The starting design was a nanobody modelled against amidophosphoribosyltransferase from Acetobacter. Every binding outcome described here, like every structure, came from computation and not from experiment.

Target sequence: MQVKIRKLGTALMDILYPPSCVLCGADVAQHGLTCASCFGRLQPISRPFCNACATPQPSQESLGHTGLCAACEQHHPVWQQARAAFVYTTAARDLILQLKYADRTENARFLAQRMAQIGQDILPPDVLLIPVPVHRWRLLRRRYNQAALLAAEVARIRHLQVAPDALMRTRATTKLAGFSRKERQQEMQSAITFRPKWQQKLQGRSVVLVDDMLTTGATATACVQALKQAGVCHVSLLVAGLVPARPEVDINLPE

Starting nanobody: EVQLVESGGGLVQPGGSLRLSCAASGFDLYLYPMAWFRQAPGKEREGVSGIDTLDGSTYYADSVKGRFTISSDNAKNTVYLQMNSLRPEDTAVYYCARLIISNFRRILKSDVDYWGKGTLVTVSS

Backbone model:
Amino acid sequence: MQVKIRKLGTALMDILYPPSCVLCGADVAQHGLTCASCFGRLQPISRPFCNACATPQPSQESLGHTGLCAACEQHHPVWQQARAAFVYTTAARDLILQLKYADRTENARFLAQRMAQIGQDILPPDVLLIPVPVHRWRLLRRRYNQAALLAAEVARIRHLQVAPDALMRTRATTKLAGFSRKERQQEMQSAITFRPKWQQKLQGRSVVLVDDMLTTGATATACVQALKQAGVCHVSLLVAGLVPARPEVDINLPE
Amino acid sequence: EVQLVESGGGLVQPGGSLRLSCAASGFDLYLYPMAWFRQAPGKEREGVSGIDTLDGSTYYADSVKGRFTISSDNAKNTVYLQMNSLRPEDTAVYYCARLIISNFRRILKSDVDYWGKGTLVTVSS
């Protein structure tokens, strides 16, 4: 049996560039893996979790018969479903923040593998992936949309279509700090629109928005509103990291 | 837009204390590791202390261990550096920084994605 030149070349490349842990650099069996120690620092999200916000729940009984947490039963987000790969721990943060640099594509592959796994029930073959847009001032400094990188990797794994420029930010939103939740939502809604060239492909379509993290959901809400204006019929979220909600200082203060 | 605004610098005698503040805006402090750097005249900017705001873990350069304490107040979106037992060699411009890595071994300039404008600390008799 003849040894192929490509198999020998791959073995030489692994000697020169051995697979290493995406977090600490320790040796691992394959590219795009974590070592066991660093994996222990991650908190993968698994069921039970809220179908609308992806928030982990202590038990299935903590969810209503609708599969929603109490907050989402009271006030459902504007999207249908959400899935998140990891809780935003220090380890997940390190993977996500380092996506800002071009040489960290292994982090994107690692995150996207879990995103594709946890999100399988919202990723049917006809769904269109759309990354949440970044402001163009950030592109001048960093060159990358982290959401677009994650969307591309999920699409490669699940064999899905991506519309990487379907949404865009129309202006800088530099003064969101100090805004109330309502003021942030209003400012973000005016800052995000769909590109008209996508109108025909968006009409009547099911979409999954992809982002690196879910915090308050203000950006995602603005994206959903823009997609509904384009005629999208179903929007869900898929994120790498879920940041637990924190109350804003000026909301619902007790007497 | 991310902004980091330092305050609390000034002139202090050797053995004295100062507390530096770094007010963060444009992001939630809770989401990012934070650090203090300093740059003495004619020297390279060096890491002084860091804090991981998620779990409260801290780092100190050997030259400041036991004298400096880093802390954060997520509700005020502010990082602090309490500097005690100040020495003339602590004289520098102190910069607040937001990091992309919290590995607790070293705080390097290459780990910074946003810098503050700095606040001057002068330790002189």

Residues are numbered sequentially along each chain, without an antibody numbering scheme. In the binder's CDR1, Tyr30 lay against target Val243 and Arg246, and Leu31 touched target Tyr88, Thr215 and Val243, with a backbone hydrogen bond to Tyr88. Binder Tyr32 and Pro33 rested on the target's helical Leu97 and Arg93, respectively. In CDR2, Asp52 formed a salt bridge with that arginine, and Leu54 met target Tyr88, Thr90 and Arg93. In CDR3, Ile100 leaned on target Tyr101, Asp113 paired with target Lys100 and Arg142, and Arg98 sat near the like-charged target Lys100.

## Round 1: Position 32

The swap p.Tyr32Gly removed the CDR1 side chain that covered target Leu97. Predicted affinity fell, and the starting design remained the running best. The variant could not be placed reliably on the target. Glycine leaves nothing to bury a leucine and also loosens the backbone, either of which may have mattered.

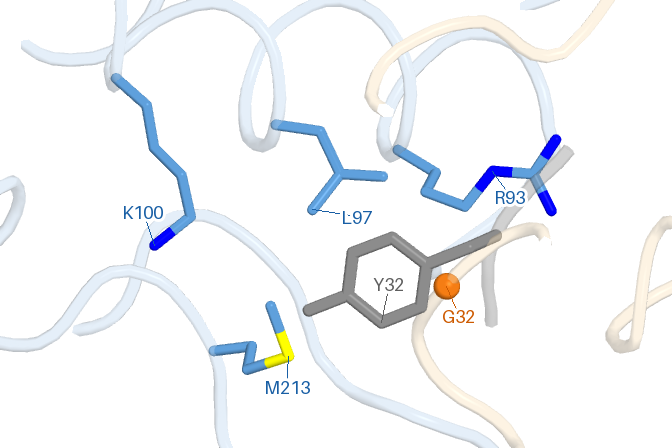
Close-up of p.Tyr32Gly with target Arg93, Leu97, Lys100 and Met213, showing the old side chain in gray, the new one in orange and target residues in blue. Throughout, dashed lines are the polar contacts of just the one model drawn; only those that persist from model to model count as bonds in the text.

## Round 2: Positions 32, 33, 101 and 114

This round combined p.Tyr32Asn, p.Pro33Arg, p.Ile101Val and p.Tyr114Leu. Binder Tyr32 and Pro33 had contacted target Leu97 and Arg93, while in CDR3 Ile101 grazed target Asp94 and Gln98, and Tyr114 grazed target Arg141.

The set was predicted to be damaging and was dropped. No dependable binding arrangement emerged. Asparagine is a poor partner for leucine, and a new arginine beside target Arg93 could be repelled, but no single swap could be blamed.

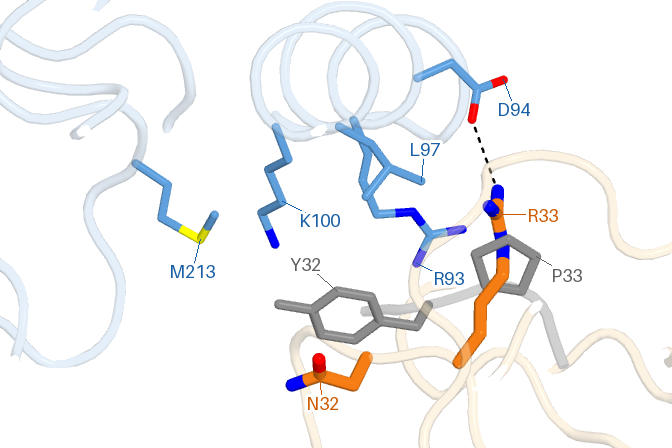
Close-up of p.Pro33Arg and p.Tyr32Asn with target Arg93, Asp94, Leu97, Lys100 and Met213.

## Round 3: Positions 52 and 98

Here p.Asp52Met replaced the acid paired with target Arg93, and p.Arg98Tyr replaced the positive charge near target Lys100. Together they were predicted to destabilize the complex, so neither was kept. The variant's position on the target was uncertain. Losing the salt bridge may have outweighed any relief from charge repulsion, although the two effects were not separated.

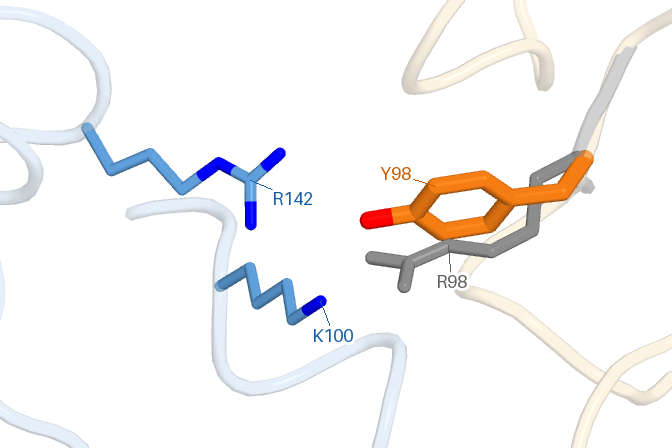
Close-up of p.Arg98Tyr with target Lys100 and Arg142, the variant laid onto the earlier design's pose.

## Round 4: Positions 32 and 114

The swaps p.Tyr32Asp and p.Tyr114Ser exchanged the ring on target Leu97 and the ring that brushed target Arg141. The variant was inferior by the score, leaving the starting design in place. Again the model found no convincing fit. Glycine, asparagine and aspartate at position 32 all lacked a large nonpolar surface for Leu97, a plausible shared cause, though only glycine was tested alone.

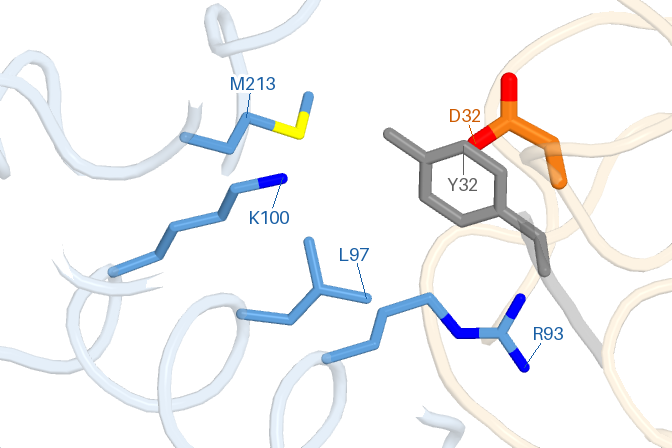
Close-up of p.Tyr32Asp with target Arg93, Leu97, Lys100 and Met213.

## Round 5: Position 30

With p.Tyr30Trp, the CDR1 ring lying against target Val243 and Arg246 grew larger. Predicted affinity rose, and this variant became the running best.

Trp30 kept those partners and reached target Pro247. Elsewhere, the backbone of binder Leu31 gained a hydrogen bond to target Arg93, and binder Thr53 met target Ile251. The broad indole probably covered more of this target loop, where proline and the aliphatic part of arginine offer good surfaces for an aromatic ring.

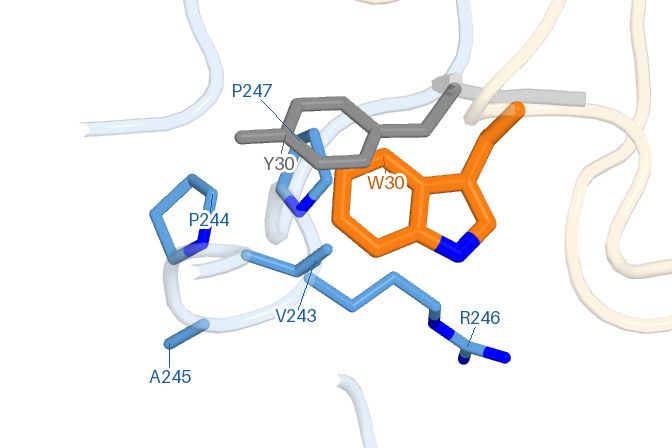
Close-up of p.Tyr30Trp with target Val243, Pro244, Ala245, Arg246 and Pro247.

## Round 6: Positions 31, 101, 112 and 113

The swaps were p.Leu31Ile in CDR1 and p.Ile101Thr, p.Val112Ala and p.Asp113Arg in CDR3. Leu31 had touched target Tyr88 and Val243, its backbone hydrogen-bonding to Tyr88 and Arg93. Ile101 had skimmed target Asp94 and Gln98, Val112 had no consistent partner, and Asp113 had a salt bridge to target Lys100.

The combination was predicted to be advantageous, and all four swaps were carried forward. Ile31 retained its contacts with Tyr88 and touched Thr215, but lost Val243 and the bond to Arg93. Thr101 only skimmed Asp94, and Ala112 stayed clear of the target. Arg113 gave up the salt bridge, instead lying against target Tyr101 and hydrogen-bonding to its backbone. Binder Arg98 also bonded to that tyrosine, while binder Leu54 gained target Pro244 and Trp30 lost Val243. Better engagement of Tyr101 may explain the gain, but no swap was isolated.

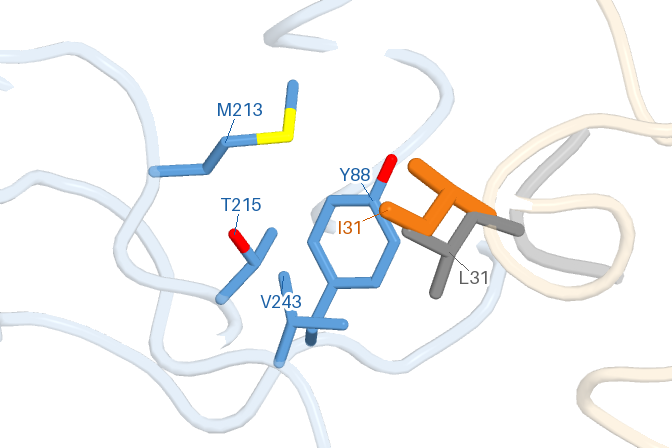
Close-up of p.Leu31Ile with target Tyr88, Met213, Thr215 and Val243.

## Round 7: Position 53

In CDR2, p.Thr53Leu altered the side chain touching target Ile251. It was predicted to stabilize the complex and joined the running best.

Leu53 still contacted Ile251, and the neighbouring framework now took part: binder Ser72 hydrogen-bonded to the backbone of Ile251, and binder Asn74 touched and hydrogen-bonded to target Asp250. A longer, wholly nonpolar side chain likely matched the isoleucine better and held its loop near the framework.

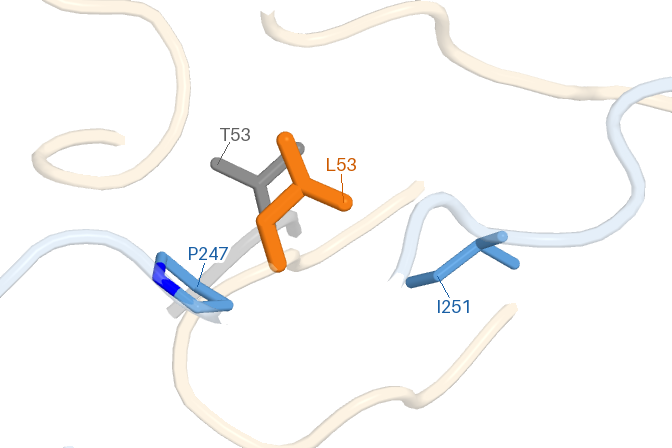
Close-up of p.Thr53Leu with target Pro247 and Ile251.

## Round 8: Position 106

The swap p.Arg106Lys changed a CDR3 residue with no lasting contact on the target. It was predicted to be tolerated, with essentially no difference, and the running best kept arginine. Lysine found no steady partner either, so preserving the charge away from the interface presumably changed little.

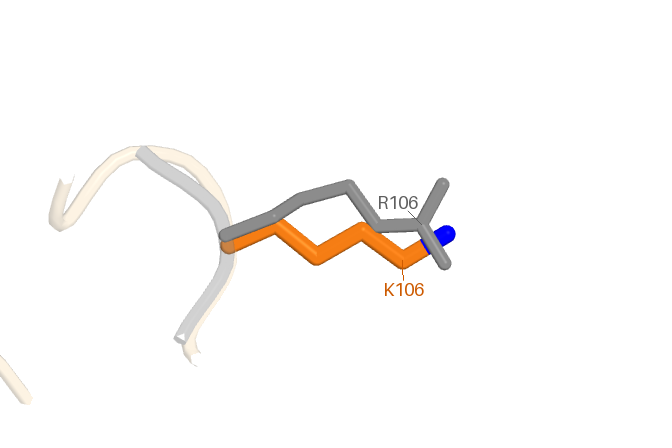
Close-up of p.Arg106Lys, with no target residue near enough to be drawn.

## Round 9: Position 52

Next, p.Asp52Ser removed the binder's carboxylate from the salt bridge with target Arg93. Predicted affinity fell sharply, and Asp52 was retained. The model no longer settled on a trustworthy complex. Serine can hydrogen-bond but cannot balance arginine's charge, and because this swap stood alone, it suggested that the aspartate was an anchor.

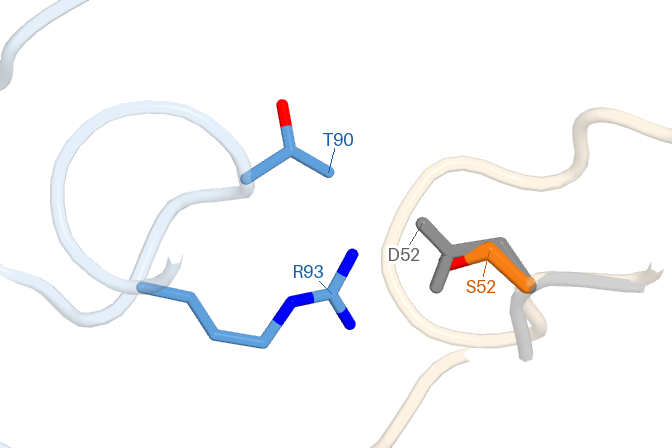
Close-up of p.Asp52Ser with target Thr90 and Arg93, the variant laid onto the earlier design's pose.

## Round 10: Position 52

The same partner of target Arg93 was lengthened by one methylene in p.Asp52Glu. Predicted affinity was much lower, and the running best stood.

Glu52 kept the salt bridge and touched target Thr90, but its surroundings shifted. The backbone of binder Ile31 bonded to target Arg93 in place of Tyr88, binder Leu54 lost target Thr89 and Pro244, and the backbone of binder Asn74 gained a bond to target Arg246. The longer acid probably made its bridge at the expense of neighbouring contacts. Taken with methionine and serine, this implied that the position needed both the charge and the short reach of aspartate.

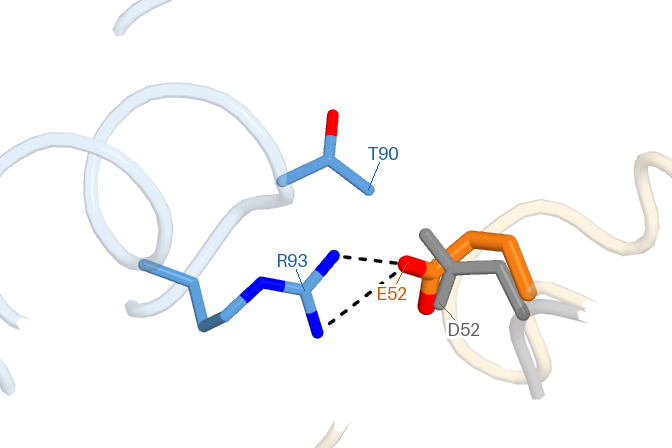
Close-up of p.Asp52Glu with target Thr90 and Arg93.

## Round 11: Positions 32 and 114

This round paired p.Tyr32Phe, at the ring resting on target Leu97, with p.Tyr114Asn, at a ring that by now lay against target Tyr101. The pair was superior by the score and became part of the running best.

Phe32 contacted both Leu97 and Tyr101, while Asn114 made no regular contact. Binder Ser102 gained a hydrogen bond to target Arg93. Binder Asn74 traded its side-chain bond and packing with target Asp250 for bonds to the backbone of Pro247 and Val249, and binder Leu54 lost target Thr89. Unlike the earlier substitutes at position 32, phenylalanine preserved the ring, and without a hydroxyl it may have suited this nonpolar patch better. Its share of the gain could not be separated from that of Asn114.

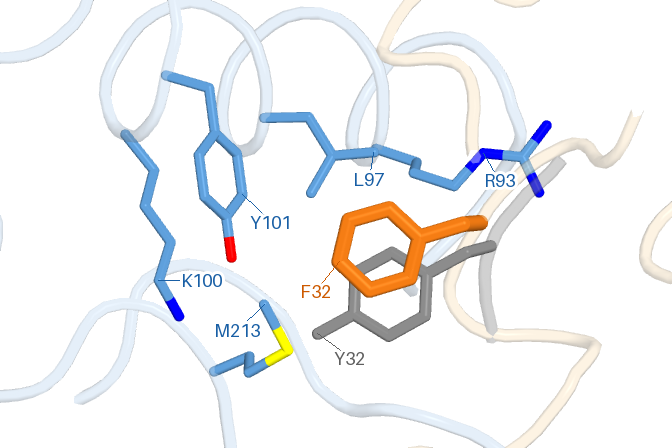
Close-up of p.Tyr32Phe with target Arg93, Leu97, Lys100, Tyr101 and Met213.

## Round 12: Position 102

In CDR3, p.Ser102Asp replaced a serine whose side chain hydrogen-bonded to target Arg93 and Asp94, and whose backbone also bonded to Asp94. The swap was predicted to be severely damaging and was discarded. No reliable placement was found. An acid might have attracted Arg93, but it would also face the negative Asp94 and could not donate a hydrogen bond as the hydroxyl did.

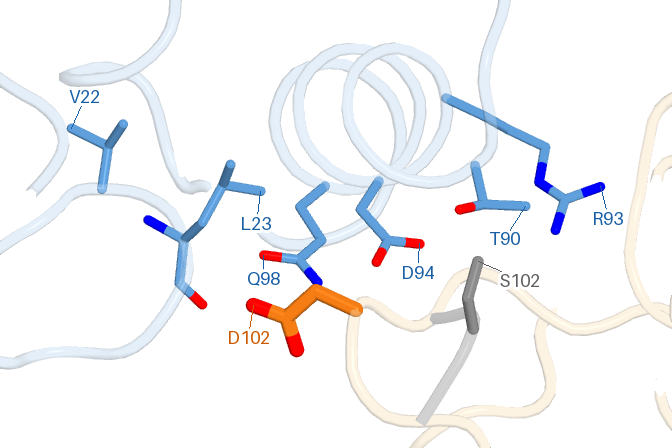
Close-up of p.Ser102Asp with target Val22, Leu23, Thr90, Arg93, Asp94 and Gln98, the variant laid onto the earlier design's pose.

## Round 13: Position 53

The swap p.Leu53Ala shortened the side chain lying on target Ile251. Predicted affinity was lower, so leucine stayed.

Ala53 only brushed target Pro247 and Ile251, and binder Ser72 and Asn74 lost their bonds to the backbone of Ile251, Pro247 and Val249. New contacts from binder Ile31 to target Val243 and from binder Leu54 to target Thr89 evidently did not compensate. This supported the inference that nonpolar bulk here held the target loop against the framework.

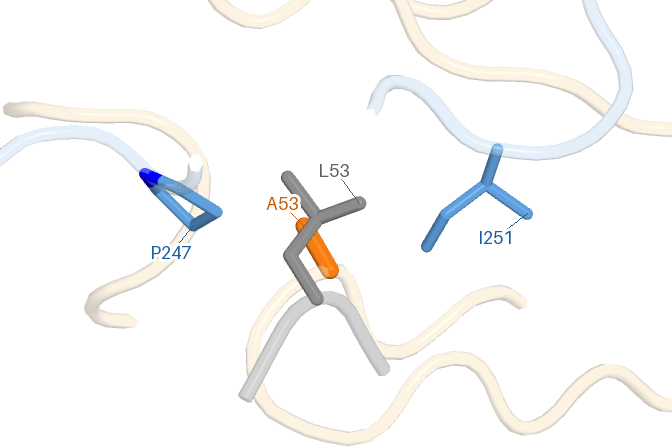
Close-up of p.Leu53Ala with target Pro247 and Ile251.

## Round 14: Position 53

With p.Leu53Ile, the partner of target Ile251 was exchanged for its isomer. Predicted affinity was about the same, and the running best kept leucine. Ile53 contacted both Ile251 and target Pro247. Size and nonpolar character seemed to matter more than where the side chain branched.

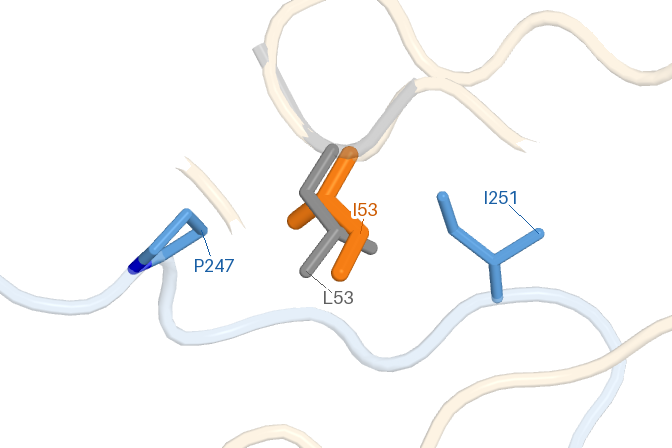
Close-up of p.Leu53Ile with target Pro247 and Ile251.

## Round 15: Positions 31, 53, 100 and 113

This round brought together p.Ile31Tyr, p.Leu53Phe, p.Ile100Thr and p.Arg113Gln. Binder Ile31 had engaged target Tyr88, Leu53 had met target Ile251, Ile100 had covered target Leu97 and Tyr101, and Arg113 had touched Tyr101 and bonded to its backbone.

The set was predicted to destabilize the complex greatly and was not adopted. The variant lacked a credible bound position. The new rings may have crowded their sites, while threonine and glutamine may have weakened the hold on Tyr101, but the individual effects remained unknown.

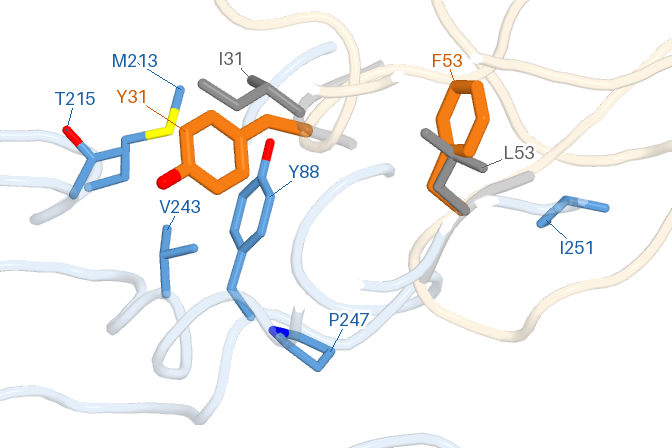
Close-up of p.Ile31Tyr and p.Leu53Phe with target Tyr88, Met213, Thr215, Val243, Pro247 and Ile251.

## The resulting design and what the target wants

The overall best was the design from round 11, carrying p.Tyr30Trp, p.Leu31Ile, p.Tyr32Phe, p.Thr53Leu, p.Ile101Thr, p.Val112Ala, p.Asp113Arg and p.Tyr114Asn. It was far superior to the start by the score, although its modelled interface was only moderately confident.

Final nanobody: EVQLVESGGGLVQPGGSLRLSCAASGFDLWIFPMAWFRQAPGKEREGVSGIDLLDGSTYYADSVKGRFTISSDNAKNTVYLQMNSLRPEDTAVYYCARLITSNFRRILKSDARNWGKGTLVTVSS

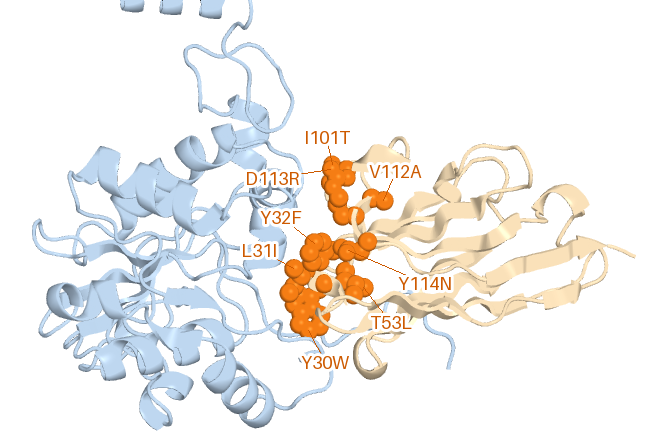
The whole final complex, with the target in pale blue, the binder in pale orange and side chains that differ from the start as orange spheres.

On the target's helical face, the predictions favored binder Asp52 against Arg93 and the small hydrogen-bonding Ser102 beside Arg93 and Asp94. Target Leu97 and Tyr101 were best served by an aromatic ring at binder position 32, accompanied by Ile100 and Arg113, neither of which was tested alone. Aliphatic side chains at binder positions 31 and 54 covered target Tyr88.

Along the target loop from Pro244 to Leu253, the predictions favored tryptophan at binder position 30 and leucine or isoleucine at 53, with framework Ser72 and Asn74 bonding to the target backbone. They argued against small or nonaromatic polar residues at 32, removing or lengthening the acid at 52, shrinking 53, and placing an acid at 102.